Antibody Fv variants against a cytochrome c domain-containing protein

The site posed a problem of mixed chemistry. On this cytochrome c domain-containing protein from Gammaproteobacteria, helices and neighbouring loops placed leucine, methionine, isoleucine and phenylalanine among lysines and acidic residues. A binder had to cover nonpolar surface while leaving the nearby charges either paired or in water. All structures and outcomes here were computed, so stronger and weaker refer to predictions about the interface and not to measured affinities.

Target sequence: MVSRLVIFYAVFISLITFNAHADSHHPQEFLQSISGTKNEGEQVYAHFCVNCHATKPLIPVGAPRIGDEEDWKIRLKQGMDVLFKHTDEGLNAMPPRGGCFECTDKQLILAIKFMLPHATQEKPTK

Starting Fv: VH: QVQLVQSGAEVKKPGASVKVSCKAFGYTFTKYDIHWVRQAPGQGLEWVGWIDPDDGKTNYAQKFQGRVTMTRDTSISTAYMELSRLRSDDTAVYYCARELDVFYGFAIWGQGTMVTVSS VL: DIQMTQSPSSVSASVGDRVTIACRASESIIDLFNWYQQRPGKAPQLLIYAADDLESGVPSRFSGSGSGTDFTLTINSLQPEDFATYYCQQALGYPYTFGGGTKLEIK

The two are predicted to dock like this:
């Protein structure tokens, strides 16, 4: 974990600075560029959701953590419509749409699916 | 490999109850909900509800609330659906099914159990 | 409850034809939408999930499209084994609901 962050940070400092400025001004271009890709949900998660939903979140507000069975179990029993409604409208400390107003509803669904305990970007086998 | 095997056909009179079993093979039974779907002769498909085999919690379609009870026995990887106060319009094939993953469609179906309710 | 309306209820076609089946949801279900094939006397089989993703082992002549409320199943170059009943299904909210079915018959 730390080595991956350190390598990425060390190699990408100047590129991150330039890309971060561009990304902050053009979220629609980013979201269009990932549309239809195999890892679309993961990319939405990484850009808009990770600070609260990571295993060790930067913003520790008690959000359900990516892949955590206990955190997600009760939420899964309500159905996707309830999960999506809470995402769309906001719930507790979670802002409406996770702050991604430019995301399509499908992109938000893909991000939710990516965070679930059994789901990945790859389709599950039988 | 992965399969759901159901109990055999049942013939019942109105007012009786029926209990259908669904035994899972080839996967960890407690990791996936078991759904029940029925199909009256010559008709479409109707969702009855699900059970979470891990903790036994259930979710029933409102139409069946109060008449359906879903249970499981994790020691034999088996889910059950019991329908009480049977009526002639409960005559249907009852399927158990498992989603590919949560919200990803029913990839695995039992062979179905015909329940006939007649006087 | 979300209603799923399938059309047509039946269609006659020949081997080699291209067939399109439609399904409409009474409200947006985004892409939480599945297609099933059912042969007489058999359990349904999943063909397509998430509106356009083919289930493992499903021939590439099957394709799905749509989002929101309007969805389409397309079968290119029909084969004899494709003559069956097709059902759509929403998985956005409980109760899960199915379309009324489309019976595909040999002409």
């Amino acid at each position: 974990m730390v080595s991956r962050l350190v390598i990425f940070y060390a190699v990408f400092i100047s590129l991150i600075t330039f890309n971060a400025h561009a990304d902050s001004h053009h979220p629609q271009e980013f979201l269009q560029s990932i549309s239809g890709t195999k890892n679309e949900g993961e990319q939405v998660y990484a850009h808009f959701c990770v600070n609260c939903h990571a295993t060790k979140p930067l913003i520790p507000v008690g959000a359900p953590r990516i892949g955590d069975e206990e955190d997600w179990k009760i939420r899964l029993k309500q159905g996707m419509d309830v999960l999506f409604k809470h995402t769309d409208e906001g719930l507790n400390a979670m802002p409406p749409r996770g702050g991604c107003f430019e995301c399509t509803d499908k992109q938000l669904i893909l991000a939710i699916k990516f965070m679930l305990p059994h789901a990945t970007q790859e389709k599950p086998t039988k | 490999q992965v399969q759901l095997v159901q109990s055999g056909a049942e013939v019942k009179k109105p007012g009786a109850s029926v209990k259908v079993s669904c035994k899972a093979f080839g996967y960890t039974f407690t990791k996936y909900d078991i759904h029940w779907v029925r199909q009256a002769p010559g008709q479409g498909l109707e969702w009855v509800g699900w059970i979470d085999p891990d903790d036994g919690k259930t979710n029933y379609a409102q139409k069946f609330q109060g008449r359906v009870t879903m249970t499981r026995d994790t020691s034999i990887s088996t889910a059950y659906m019991e329908l009480s106060r049977l009526r002639s319009d409960d005559t249907a094939v009852y399927y158990c099914a498992r989603e590919l993953d949560v919200f990803y469609g029913f990839a695995i179906w039992g062979q179905g159990t015909m329940v006939t309710v007649s006087s | 409850d979300i209603q799923m309306t399938q059309s047509p209820s039946s269609v006659s076609a020949s081997v080699g034809d291209r067939v399109t089946i439609a399904c409409r949801a009474s409200e947006s279900i985004i892409d939480l939408f599945n297609w099933y094939q059912q042969r007489p006397g058999k359990a349904p089989q999943l063909l397509i999930y998430a509106a356009d993703d083919l289930e493992s082992g499903v021939p590439s002549r099957f394709s799905g499209s749509g989002s929101g409320t309007d969805f389409t199943l397309t079968i290119n170059s029909l084969q004899p084994e494709d003559f069956a009943t097709y059902y759509c299904q929403q998985a956005l909210g409980y109760p899960y609901t199915f379309g009324g079915g489309t019976k595909l018959e040999i002409k």

Binder residues carry the label VH or VL, and unlabelled residues belong to the target. Numbering runs sequentially along each chain, without an antibody scheme. Each trial was made on, and compared with, the best design up to that point, called the template.

1. The first substitution, VL Tyr94Gln, replaced a CDR-L3 ring that rested against Gln78 and Gly79 of the target. Predicted binding was about the same, and the starting design remained the template. The glutamine only grazed Lys77, Gly79 and Asp81. Elsewhere, Lys77 exchanged its salt bridge to VH Asp55 for one to VH Asp33, and VH Val102 met Leu76, which may have offset the lost packing.

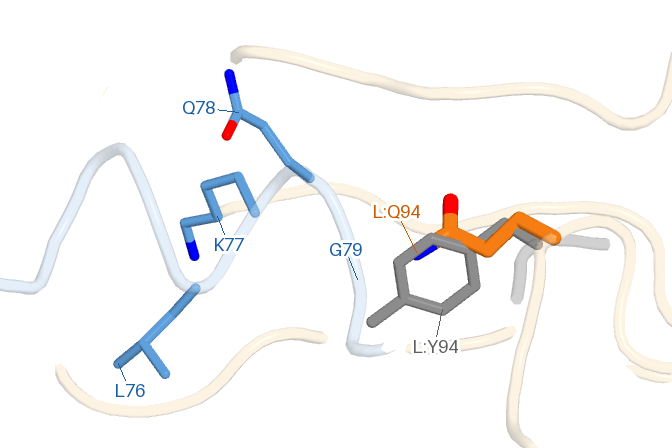
VL Tyr94Gln beside target Leu76, Lys77, Gln78 and Gly79, with the old side chain in gray, the new one in orange and target residues in blue. Each close-up shows one of several predicted models, with close polar atoms joined by dashes; only those that persist from model to model count as bonds in the text.

2. VL Leu92Phe enlarged a CDR-L3 residue that lay against Met80 and Asp81 and formed backbone-to-backbone hydrogen bonds with both. The modelled interaction got stronger, and this variant became the template. Phenylalanine kept those contacts and also reached Phe84, while VL Asp52 gained a salt bridge with Lys106. The larger ring probably covered more nonpolar helix surface without disturbing the backbone pairing.

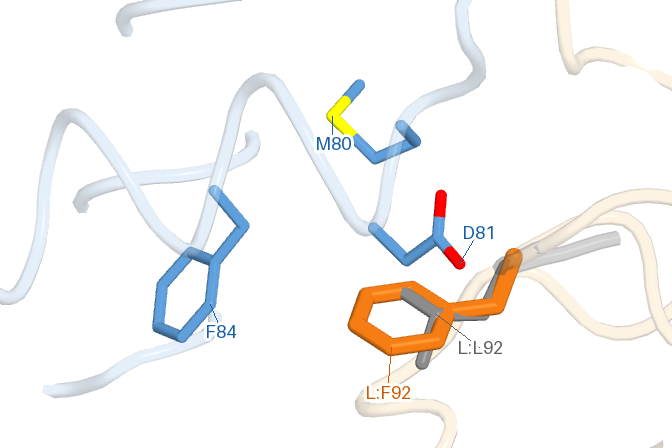
VL Leu92Phe with target Met80, Asp81 and Phe84.

3. In CDR-H2, VH Asp55Asn neutralised a carboxylate that had formed salt bridges with Lys73 and Lys77. Predicted binding held level, so the template was kept. Asparagine barely reached Lys73, and VH Lys57 lost contact with Lys77. VH Asp33, however, paired with Lys77, suggesting that a nearby acid could stand in for the missing one.

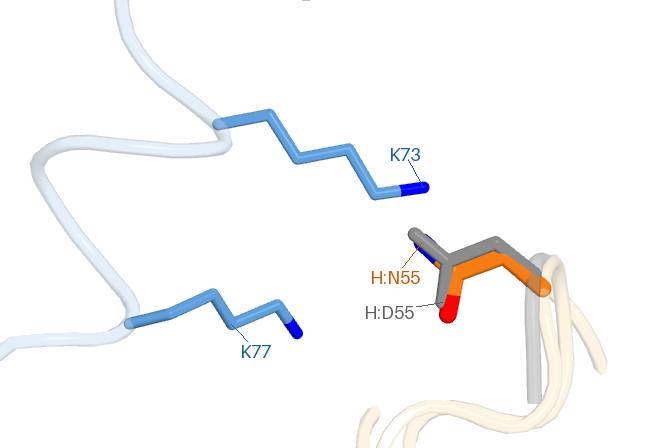
VH Asp55Asn with target Lys73 and Lys77.

4. VH Lys31Phe altered a CDR-H1 residue that had a salt bridge with Glu69 and a backbone hydrogen bond to His118. There was little change in the modelled interaction, and the substitution was not retained. Phenylalanine found no lasting contact with the target. The lysine's polar contacts apparently added little, perhaps because water competed for them.

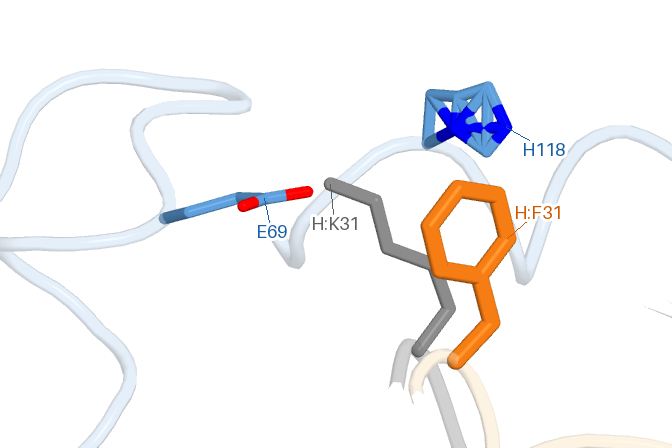
VH Lys31Phe with target Glu69 and His118.

5. VL Phe92His exchanged the ring lying on Met80, Asp81 and Phe84 for an imidazole. Predicted binding was much weaker, and phenylalanine stayed. Histidine preserved the backbone hydrogen bonds but packed only against Asp81. VL Leu32 also parted from Ile109, and VL Asp52 from Lys106. Together with the leucine result, this suggested that the position needed hydrophobic bulk, which a smaller, polar ring could not supply.

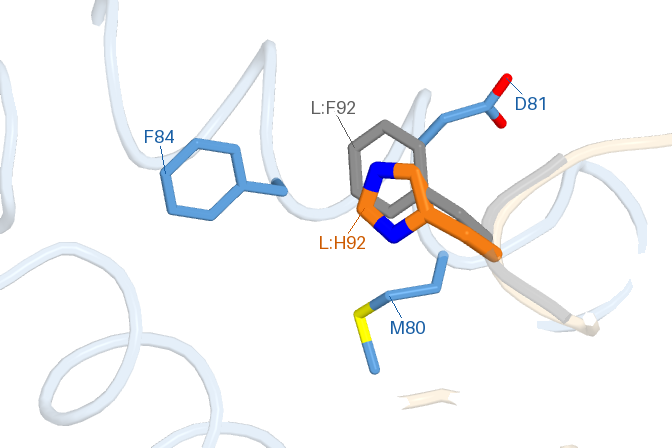
VL Phe92His with target Met80, Asp81 and Phe84.

6. VH Asp54Ser put a hydroxyl in place of a CDR-H2 acid paired with Lys73. The modelled interaction was essentially unchanged, as was the template. Serine formed a hydrogen bond to the same lysine, so a neutral polar partner seemed sufficient here.

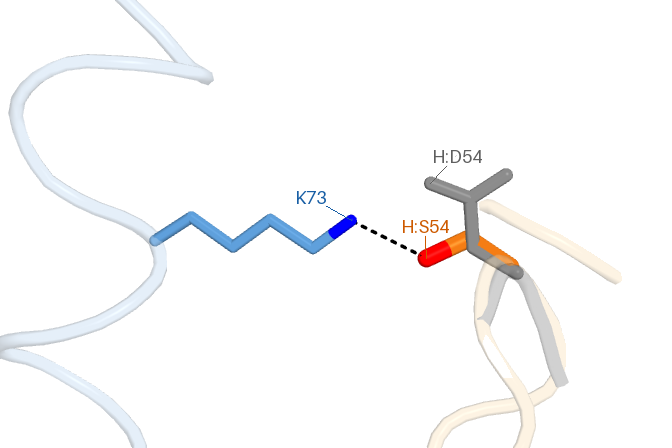
VH Asp54Ser with target Lys73.

7. VL Tyr49Gly removed a framework side chain that had no consistent contact with the target. Predicted binding came out much as before, and the template kept its tyrosine. Glycine made no steady contact either, and the ring had probably contributed little to this interface.

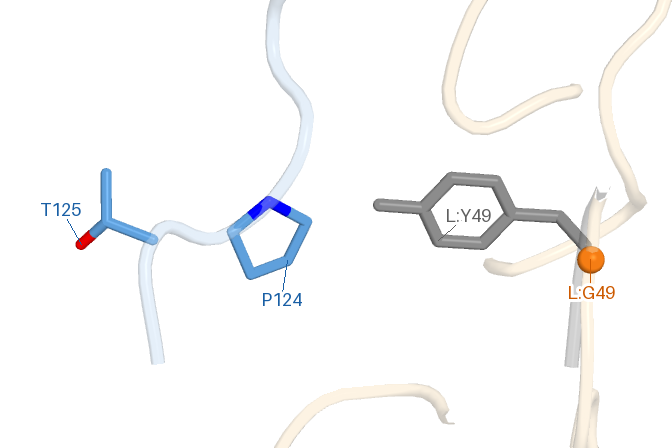
VL Tyr49Gly with target Pro124 and Thr125.

8. VH Asp55Tyr placed an aromatic ring where the aspartate had bridged to Lys73 and Lys77. The modelled interaction grew neither stronger nor weaker, leaving the template in place. Tyrosine leaned on Lys73 and VH Asp33 again took up Lys77, while the salt bridge from VL Asp52 to Lys106 was lost. Packing along one lysine and a new partner for the other may have balanced the losses.

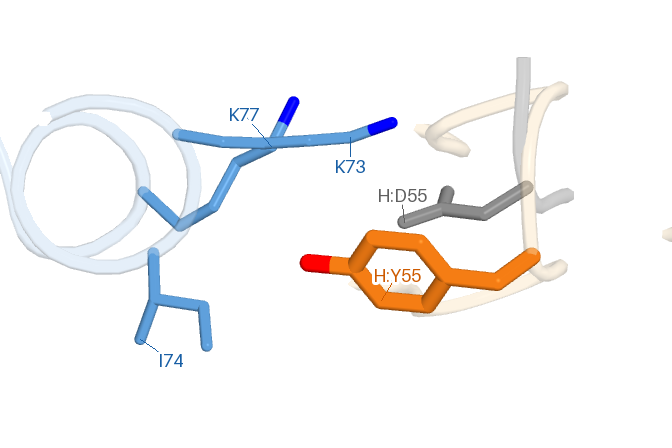
VH Asp55Tyr with target Lys73, Ile74 and Lys77.

9. VH Asn59Trp enlarged a CDR-H2 residue that only brushed Lys77. No appreciable difference in predicted binding followed, and the variant was set aside. Tryptophan touched Lys77 just as lightly, so its extra surface apparently went unused.

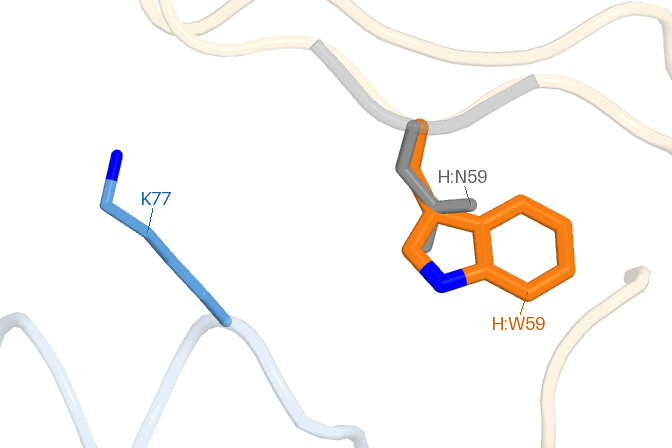
VH Asn59Trp with target Lys77.

10. This trial combined VH Asp55Glu with VL Gly93Lys. The aspartate had paired with Lys73 and Lys77, while the CDR-L3 glycine had scarcely touched Asp81. Predicted binding was stronger, and both substitutions entered the template. Glutamate lay along Lys73 and formed a salt bridge with it, leaving Lys77 to VH Asp33. The new VL lysine packed against Asp81, though without a salt bridge. The longer acid may have suited Lys73, and the lysine may have added contact and favourable charge near Asp81. Neither substitution was tested alone, so the gain belonged to the pair.

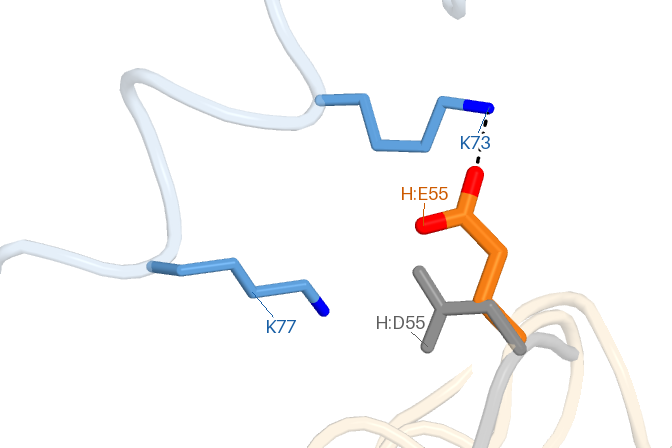
VH Asp55Glu with target Lys73 and Lys77.

11. VH Asp33Tyr replaced the CDR-H1 acid now paired with Lys77. The modelled interaction stayed about level, and aspartate was retained. Tyrosine hydrogen-bonded to Lys77, which gained a salt bridge with VH Glu55 and lost its packing against VH Asp52. The binder's acids again appeared able to cover for one another.

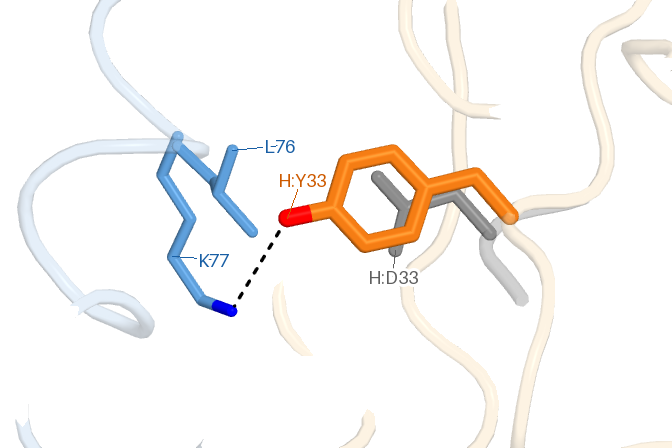
VH Asp33Tyr with target Leu76 and Lys77.

12. In CDR-L1, VL Asp31Trp introduced an indole where the aspartate had rested against Lys106. The modelled interaction got far weaker, and the template stood. Tryptophan itself contacted Lys106, Ile109 and Leu110, but VL Leu32 lost Ile109, VL Phe92 lost Phe84, and the salt bridge between VL Asp52 and Lys106 disappeared. The bulky ring probably displaced contacts worth more than its own, and removing a negative charge near Lys106 may have added to the cost.

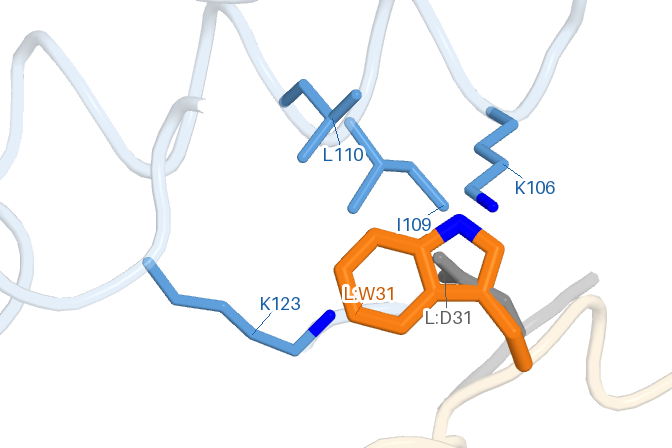
VL Asp31Trp with target Lys106, Ile109, Leu110 and Lys123.

13. VH Tyr32Pro changed a CDR-H1 residue that lay against Glu122 and hydrogen-bonded to its backbone. Stronger predicted binding made this variant the template. Proline sat against Ala119 and Thr120 instead. In CDR-H3, VH Arg98 met Thr120, and VH Leu100 gained a backbone hydrogen bond to Thr120 and packing against Glu122. The compact, rigid residue may have let this target loop settle closer to both CDRs.

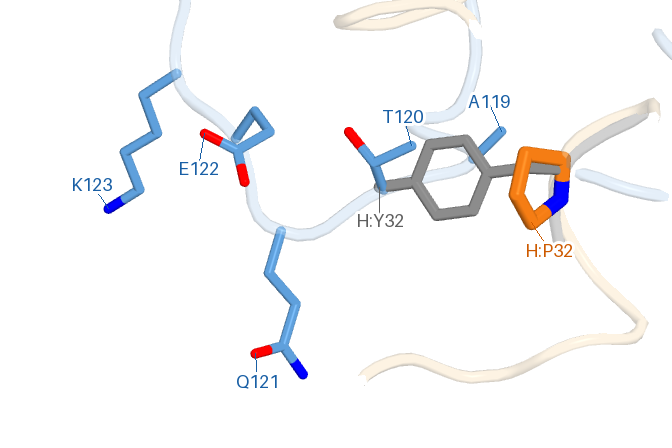
VH Tyr32Pro with the target stretch from Ala119 to Lys123.

14. VH Asp54Tyr and VH Phe103Met were made together. In this template the aspartate only skimmed Lys73, whereas the CDR-H3 phenylalanine nestled among Leu76, Gly79, Met80, Leu83 and Leu116. Predicted binding was weaker, and neither substitution was kept. Tyrosine likewise skimmed Lys73, while methionine lay against Lys113, Leu116 and Ala119, and the Fv shifted on the target. VH Val102 reached Met80, among other new contacts, but VH Pro32 lost Ala119 and Thr120. Losing an aromatic anchor was a plausible explanation, although the trial could not separate the two substitutions.

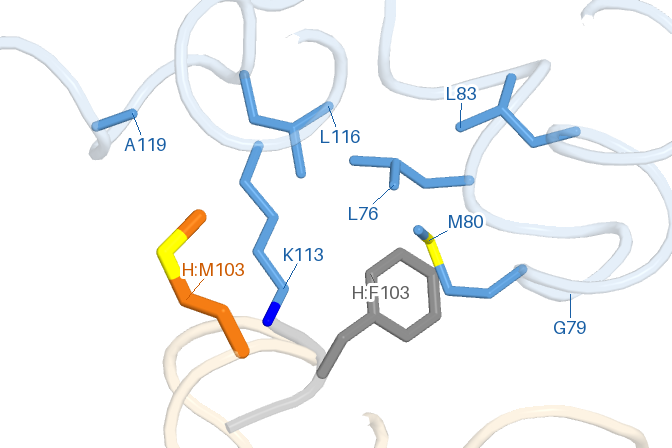
VH Phe103Met with target Leu76, Gly79, Met80, Leu83, Lys113, Leu116 and Ala119.

The best design in the series was the template from trial 13, carrying VH Tyr32Pro, VH Asp55Glu, VL Leu92Phe and VL Gly93Lys. Its predicted binding was far stronger than that of the starting design, and its interface was modelled with confidence.

Final Fv: VH: QVQLVQSGAEVKKPGASVKVSCKAFGYTFTKPDIHWVRQAPGQGLEWVGWIDPDEGKTNYAQKFQGRVTMTRDTSISTAYMELSRLRSDDTAVYYCARELDVFYGFAIWGQGTMVTVSS VL: DIQMTQSPSSVSASVGDRVTIACRASESIIDLFNWYQQRPGKAPQLLIYAADDLESGVPSRFSGSGSGTDFTLTINSLQPEDFATYYCQQAFKYPYTFGGGTKLEIK

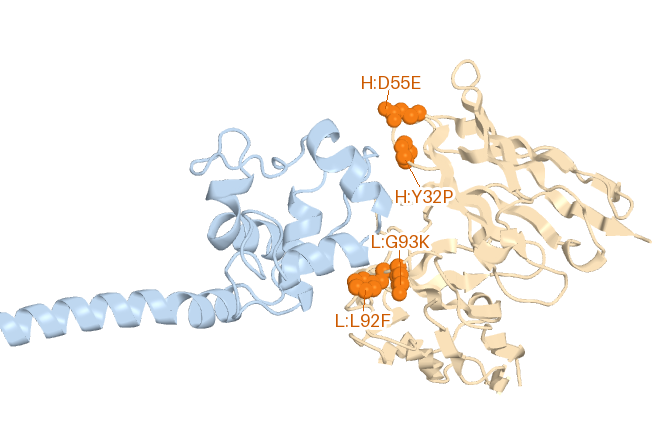
The whole final complex, with the target in pale blue, the binder in pale orange and the side chains that differ from the start as orange spheres.

The predictions favoured a binder with well-fitted hydrophobic side chains on the target helices. At VL 92, phenylalanine spanned Met80, Asp81 and Phe84 and outranked both leucine and histidine. VL Ile30 and VL Leu32 covered Ile109, and VH Phe103 occupied the patch around Leu76, Leu83 and Leu116, although none of these three was varied alone. Beside the Ala119 and Thr120 loop, proline was preferred to tyrosine at VH 32, with VH Leu100, VH Asp101 and VH Tyr104 extending contact along that loop.

Around Lys73 and Lys77, the favoured design offered an acidic cluster of VH Asp33, VH Asp52 and VH Glu55, the last adopted jointly with VL Lys93 beside Asp81. Single acids at VH 33, 54 or 55 could be replaced with little predicted effect, and aromatic rings at VH 31, 33, 55 or 59 brought no advantage. The predictions argued against a polar ring at VL 92, tryptophan at VL 31, and the combination of VH Tyr54 with VH Met103, each of which disrupted packing already in place on the target's nonpolar surface.